The target is a nuclear transport factor 2 family protein from Cytophagales.

Target sequence: MTNHVLRLACLAALLPAAAWAQTAASDEALIRATVNTYFEGWSTGDTTKLSSAMHPSCHLKFVRDGAFGQVNKNTYLRGFKPQPRGEVQTRILQLHHTGHAAGVVSEIRVGGNRYTDYFNLLRINGRWYITDKAAIREEAPLTAR

Starting minibinder sequence: MTLEERLAKLSPSERAAFYKLKERFKRSDGSSISEEEIIELVLFQSDHQPDIFEEIAEEAEEE

The predicted pose of the binder on its target:
């Protein structure tokens, strides 16, 4: 008697706890999913994927020759074509989150280039969105010669 | 800095890409994207997306 009832009660207790733990632990997983969706869109020119990862207010920010530049989301997406960008390797170097706010540092390597992206994210209505990217490109020496 | 001054500071390839994108965005009902925004996009692509930039510049030169 008690084995099935106890197991059902334990499963019921674990179900709520697992659901809470999955929700609490899944903020990191959801942030990773958002950033990875961005990379998939970036790597293939899939602007639907890019758009889904980016908040409407998102800007890409950079410095060129000492001058500040930025591109808003709509303009940025219109610059893509739906085509692979070569052999892209991505990794998340750091991920930190506090409540509904997060920061991610990531690396992209492609075509002798190394990108370091600093993402800011917010959780809005249960979803994480990239709200800002500060980026730098470095030429990885092909001739590390 | 004026728009004309900003355009003059672009490289020939960047300027060609600017006019190509301006034409492309006008056709795609993108008239809400300003010339300043297109310049920022060209500068970003040239510096951060050289693969995309080179293709746009090549398409501009083919015309």
């Amino acid at each position: 008697m008690t084995n099935h009832v106890l197991r059902l009660a334990c499963l019921a207790a674990l179900l709520p706890a697992a659901a809470w733990a999955q929700t609490a632990a899944s903020d990191e997983a959801l942030i990773r999913a958002t950033v990875n969706t961005y990379f998939e869109g970036w790597s293939t020119g899939d602007t639907t994927k890019l758009s889904s990862a980016m908040h409407p207010s998102c800007h890409l920010k950079f410095v060129r020759d000492g001058a500040f530049g930025q591109v808003n989301k709509n303009t940025y997406l219109r610059g893509f074509k739906p085509q692979p960008r070569g052999e892209v390797q991505t990794r998340i170097l750091q991920l930190h989150h506090t409540g509904h706010a997060a920061g991610v540092v990531s690396e992209i390597r492609v075509g002798g280039n190394r990108y370091t992206d600093y993402f800011n994210l917010l959780r809005i209505n249960g979803r994480w969105y990239i709200t800002d990217k500060a980026a730098i490109r470095e030429e990885a020496p092909l001739t590390a010669r | 800095m004026t728009l004309e001054e900003r355009l003059a500071k672009l490289s020939p390839s960047e300027r060609a890409a600017f006019y190509k994108l301006k034409e492309r965005f006008k056709r795609s009902d993108g008239s809400s994207i300003s010339e300043e925004e297109i310049i920022e996009l060209v500068l970003f692509q040239s510096d951060h997306q050289p693969d995309i930039f080179e293709e746009i510049a090549e398409e501009a030169e083919e015309e």

Every structure and every effect on binding described here is a computed prediction, plausible perhaps, but never measured.

It is the L43Y and D51E variant that is assessed first, and its predicted binding is weaker than that of the parent sequence, meaning the best design so far. On the binder's third helix, Y43 rests against target F62 and R64 just as leucine does. On the fourth, the longer E51 gives up a salt bridge with target R85 for a hydrogen bond to Y115. Losing that charge pair may be the cost, although the swaps are not separated.

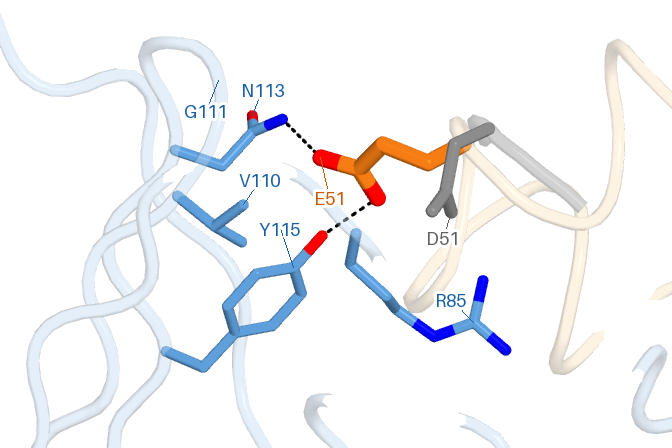
D51E beside target R85 and Y115, with the old side chain gray, the new one orange and target residues blue. Each close-up shows one of several predicted models, with close polar atoms joined by dashes; some don't hold up in repeat predictions, and the text doesn't count them.

Here E40S and Q49V are examined, and predicted binding is greatly diminished. Binder position 40 only grazes target F62, Q70 and V71 with either side chain. In the loop after the third helix, V49 packs against target W42, which glutamine merely brushes. Elsewhere binder E55 loses its hydrogen bond to target Q83, but these modest changes do not explain so large a decline.

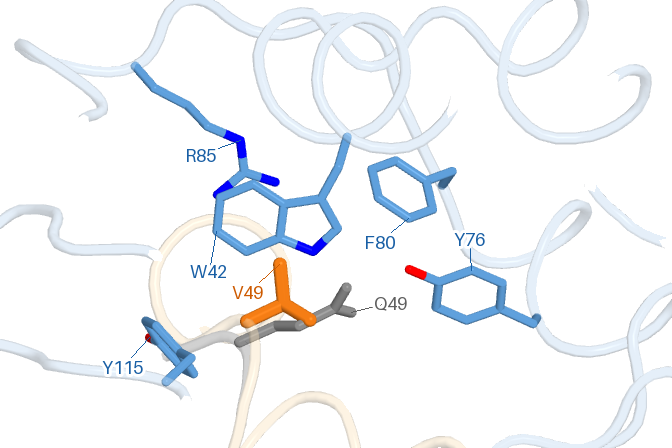
Q49V with target W42, Y76, F80, R85 and Y115.

With I33K and Q45P in place, the target is predicted to be engaged far worse, and no reliable bound arrangement emerges. In the parent sequence, loop residue I33 lies against target T75 and R78, while Q45 hydrogen bonds to the backbone of target G79. Lysine would bring positive charge close to an arginine, and proline would strain the third helix. Either could be responsible.

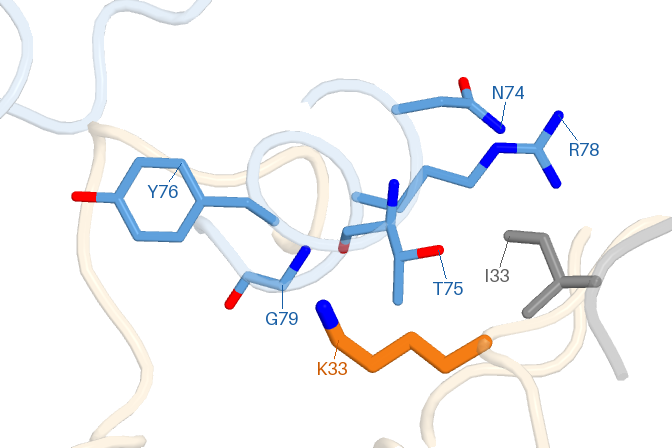
I33K near target T75 and R78, with the variant overlaid on the earlier design's pose.

What R24W, E40T and H48V produce is much weaker modelled binding, with the binder repositioned. W24, on the second helix, covers target G79, F80 and K81, and T40 meets V71. Binder H48 originally packs against target F62, A135 and I136 and hydrogen bonds to Y115 and A135, whereas V48 ends up at Y76 and G79. A short, branched side chain probably cannot hold the original site on the target's strands.

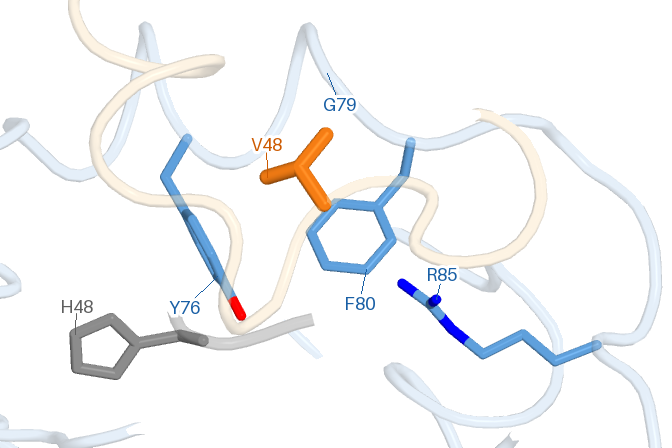
H48V near target Y76, G79, F80 and R85, with the old binder overlaid on the new pose.

The E37H and H48M variant is assessed next, and its computed binding is stronger than that of the parent sequence. H37, on the third helix, packs against target T75 in place of glutamate's hydrogen bond to N72. M48 loses the hydrogen bond to target A135, keeps its backbone bond to Y115, and extends its packing from F62, A135 and I136 to Y115 and R137. Flexible, nonpolar methionine seems well suited to this largely hydrophobic surface. Both swaps are carried forward.

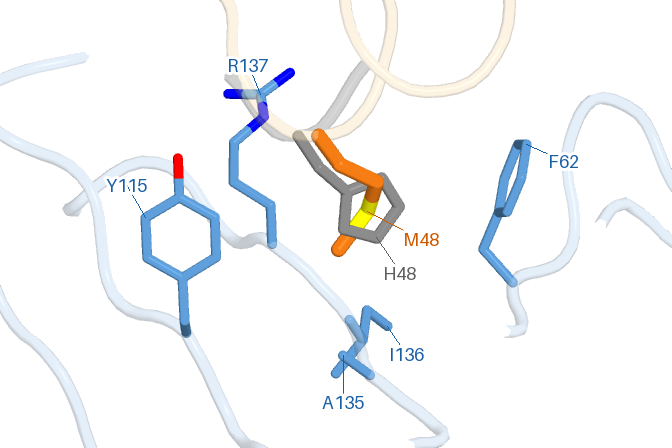
H48M with target F62, Y115, A135, I136 and R137.

When H37D, Q45M and M48H are examined together, predicted binding is diminished. D37 keeps contact with target T75 and adds a hydrogen bond to N72, but M45 cannot reproduce glutamine's bond to the G79 backbone. H48 recovers its bond to target A135 while giving up packing against Y115, I136 and R137. This fits a preference for methionine at 48, though the loss at 45 may matter as much.

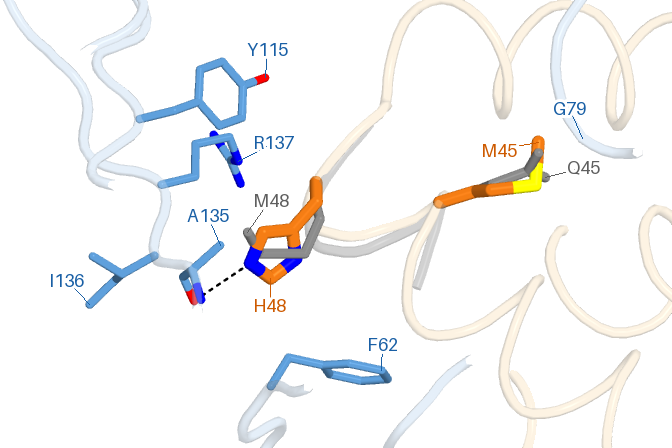
M48H and Q45M with target F62, G79, Y115, A135, I136 and R137.

With R27K, F44M and M48L in place, the target is engaged far worse in the prediction, which settles on no dependable complex. K27 retains the positive charge that the second helix holds near target R78. The other swaps alter the hydrophobic center, where binder F44 lies against target L60, F62, V71 and Y76, and M48 shares F62. The replacements are also nonpolar, so shape probably matters here.

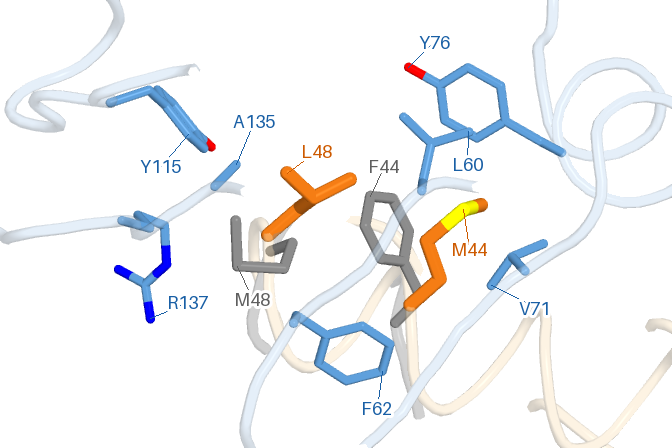
M48L and F44M near target L60, F62, Y76 and Y115, with the variant overlaid on the earlier design's pose.

What F25W and D51R produce is weaker predicted binding. On the second helix, W25 still packs against target R78 and reaches G79, but the backbone hydrogen bond to R78 disappears. R51 reverses the charge that pairs with target R85 and settles against P84 instead. As with D51E, a decline accompanies the loss of that salt bridge, which suggests that aspartate has both a suitable charge and a suitable length.

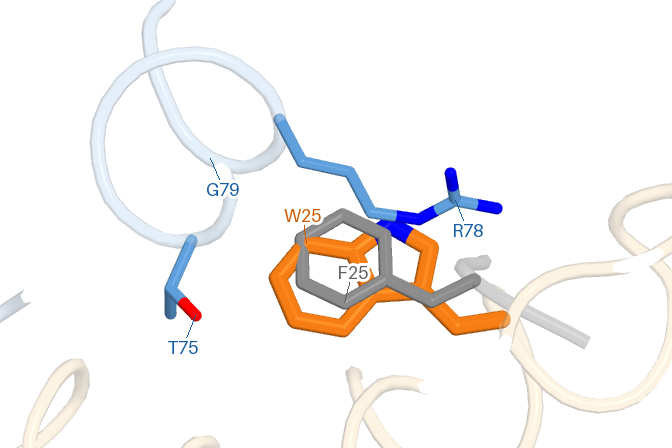
F25W beside target T75, R78 and G79.

For the R27Y and S46W variant, modelled binding is far weaker than that of the parent sequence. Y27 makes no lasting contact with the target. Binder S46 only skims target R64, but W46 occupies the F62, A135, I136 and R137 surface that M48 uses in the parent sequence. The binder shifts, losing the hydrogen bonds from Q45 to target G79 and from D47 to R137. The bulky ring apparently competes for a site that is already well filled.

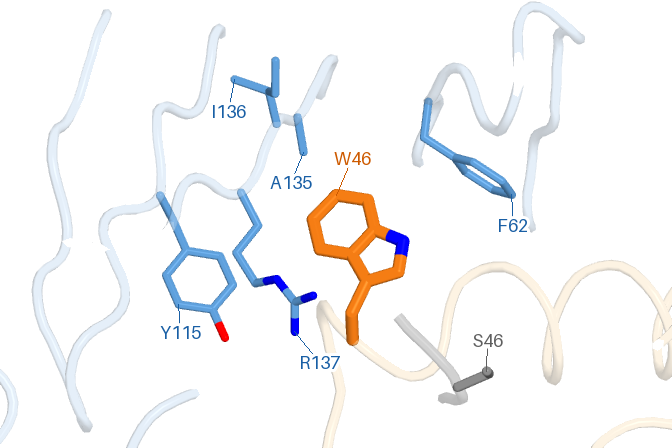
S46W with target F62, Y115, A135, I136 and R137, with the old binder overlaid on the new pose.

Here R27K and D47F are examined, and predicted binding is essentially unaffected. K27 makes only glancing contact with target R78. F47, on the third helix, preserves the backbone hydrogen bond to target R137 and packs against F62 and R64, while binder L43 stops packing against R64, so gain and loss may cancel. The tolerance of R27K here points to F44M or M48L as the likelier cause of the earlier decline. The parent sequence is retained.

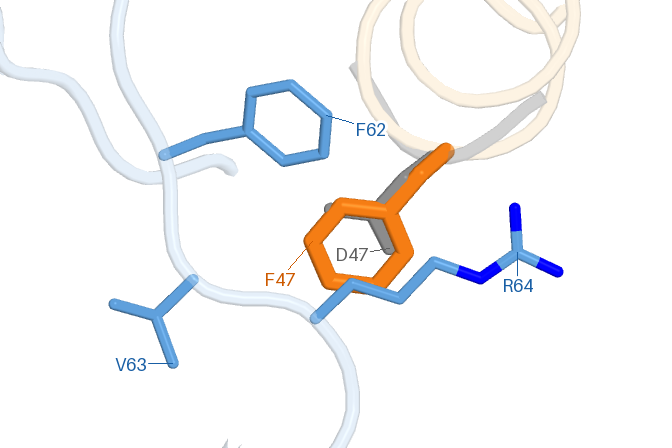
D47F beside target F62, V63 and R64.

With R24L and F25K in place, the target is predicted to be engaged worse than by the parent sequence. L24 removes a positive charge near target K81 but finds no stable contact of its own. K25 still packs against target R78 and hydrogen bonds to its backbone. An aromatic ring is plausibly a better neighbor for arginine than another positive charge, although the swap at 24 may contribute.

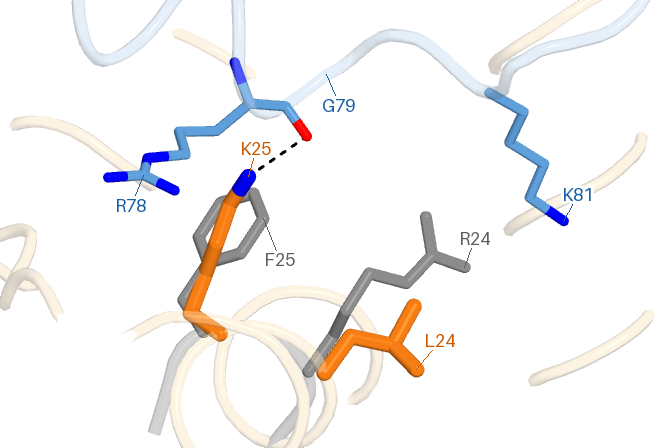
F25K and R24L with target R78, G79 and K81.

What E14Y, P50E and I52H produce is much weaker computed binding. Y14 forfeits the second helix's salt bridge with target R64. On the fourth helix, E50 leaves target R137 to hydrogen bond with W42 and Y76 and pair with R85, while H52 keeps F80 but moves from R85 to K81. Binder M48 loses target F62, and Q45 loses its bond to G79. The new polar contacts seem a poor exchange for the established ones.

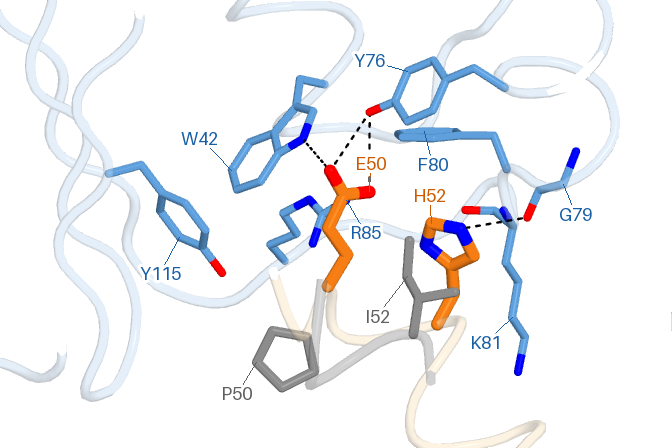
I52H and P50E among target W42, Y76, F80, K81 and R85.

The L43F, I52L and E55D variant has predicted binding on par with that of the parent sequence, which is kept. F43 spreads across target F62, R64 and G69, though binder F44 loses touch with L60. L52 packs against target F80 and R85 as isoleucine does, and the shorter D55 keeps the salt bridge with K81 without bonding to Q83. Preserving the chemistry at each position appears sufficient here.

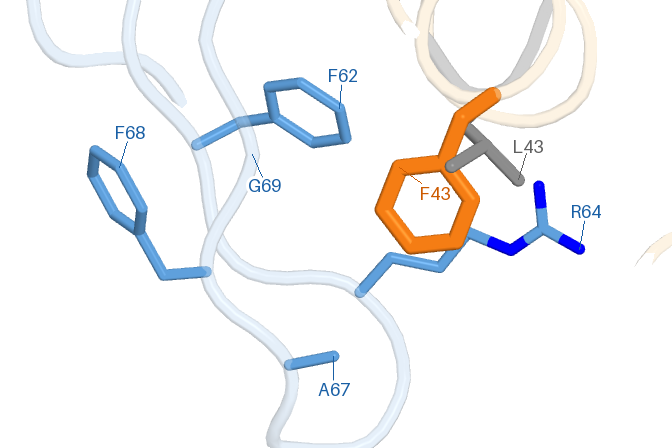
L43F beside target F62, R64 and G69.

When P50M and E55I are examined, predicted binding is sharply diminished. M50 packs against target W42 instead of R137, and I55 abandons K81 and Q83. Binder E59 also loses its salt bridge with target K81, leaving that lysine without its acidic partners. Both replacements of P50 have accompanied large declines, so its rigid ring may help to position the start of the fourth helix.

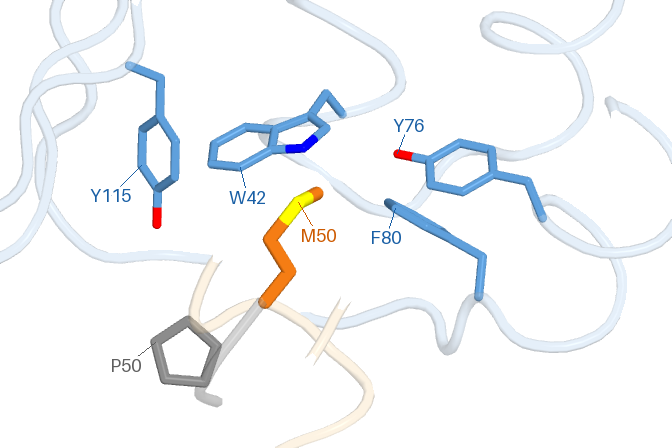
P50M near target W42, Y76, F80 and Y115, with the old binder overlaid on the new pose.

With S28E, D29G and L43I in place, the target is engaged better in the prediction than by the parent sequence. Binder S28 and D29, where the second helix runs into a loop, have no persistent target contacts. Now E28 forms a salt bridge with target R78, and the backbones of G29 and S31 hydrogen bond to it, perhaps helped by glycine's flexibility. Binder R24 bonds to the backbone at target R78 and F80, and I43 packs against F62 as well as R64. The swaps share the credit, and all are carried forward.

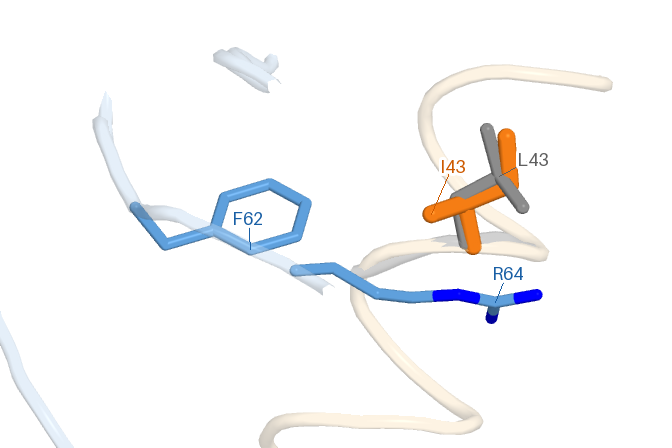
L43I against target F62 and R64.

What I43Q and F44I produce is far weaker predicted binding. Q43 still lies against target F62 and R64, though with a polar side chain. I44 keeps target L60, F62 and V71 but does not reach Y76, and binder M48 loses F62. Together with the F44M variant, this suggests that the hollow needs phenylalanine's broad ring.

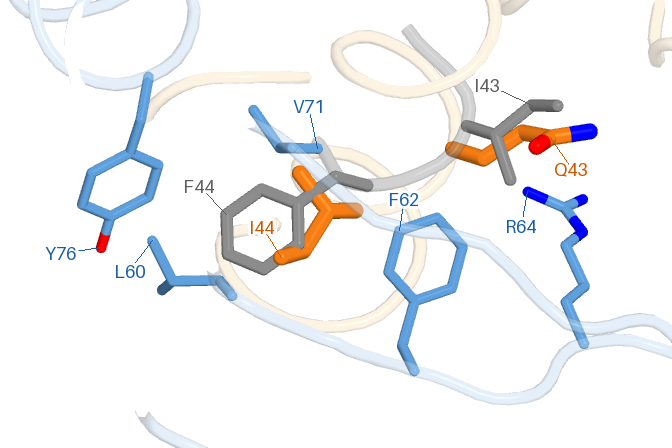
F44I and I43Q with target L60, F62, R64, V71 and Y76.

For the E40S and Q45I variant, modelled binding is weaker than that of the parent sequence. S40 remains at the fringe of target Q70 and V71. I45 cannot hydrogen bond to the backbone of target G79, and binder R24 loses its bond to F80. The missing glutamine amide is a plausible cause, although every variant altered at 40 has also fared worse.

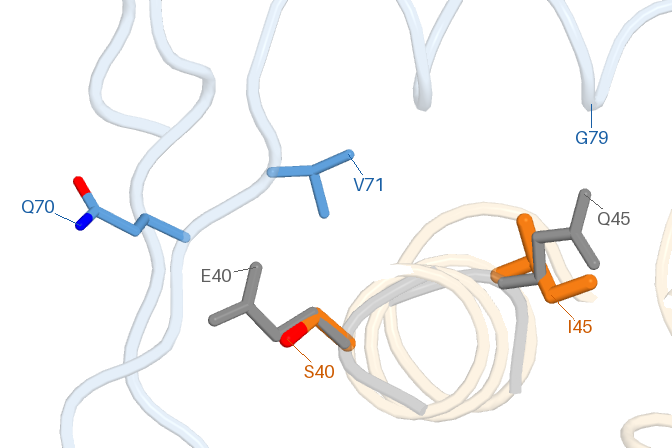
E40S and Q45I near target Q70, V71 and G79.

The best design overall carries S28E, D29G, E37H, L43I and H48M. It is predicted to bind far better than the starting design, with a confidently modelled interface.

Final sequence: MTLEERLAKLSPSERAAFYKLKERFKREGGSSISEEHIIELVIFQSDMQPDIFEEIAEEAEEE

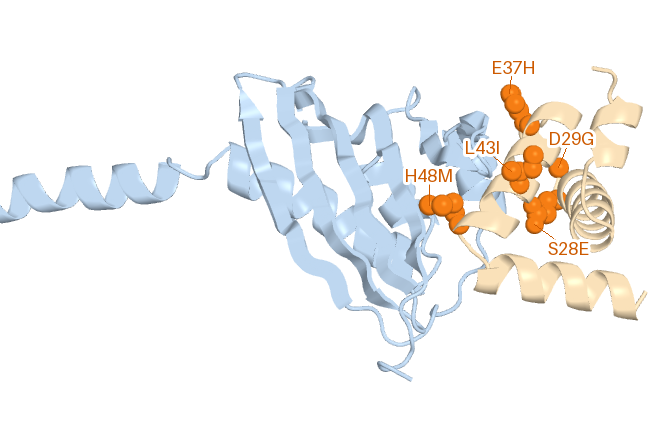
The whole final complex, with the target pale blue, the binder pale orange and side chains that differ from the start as orange spheres.

The predictions favor a hydrophobic center on the binder's third helix: phenylalanine at 44 against target L60, F62, V71 and Y76, methionine at 48 across F62, Y115 and A135 to R137, and a nonpolar residue such as isoleucine at 43. Nearby, they favor glutamine at 45 to bond with the target backbone at G79, and proline at 50 against R137.

Around this center, they favor acidic partners for the target's positive charges: binder E14 for R64, E28 for R78, D51 for R85, and acids at 55 and 59 for K81. Target R78 also accepts packing from binder F25 and I33 and backbone hydrogen bonds from the loop containing G29, while F80 suits isoleucine or leucine at binder position 52.

They disfavor smaller side chains at 44, branched ones at 48, a bulky ring at 46, lysine at 25 or 33, and giving up established salt bridges or the Q45 hydrogen bond. Because the swaps always come in combination, each of these preferences remains an inference.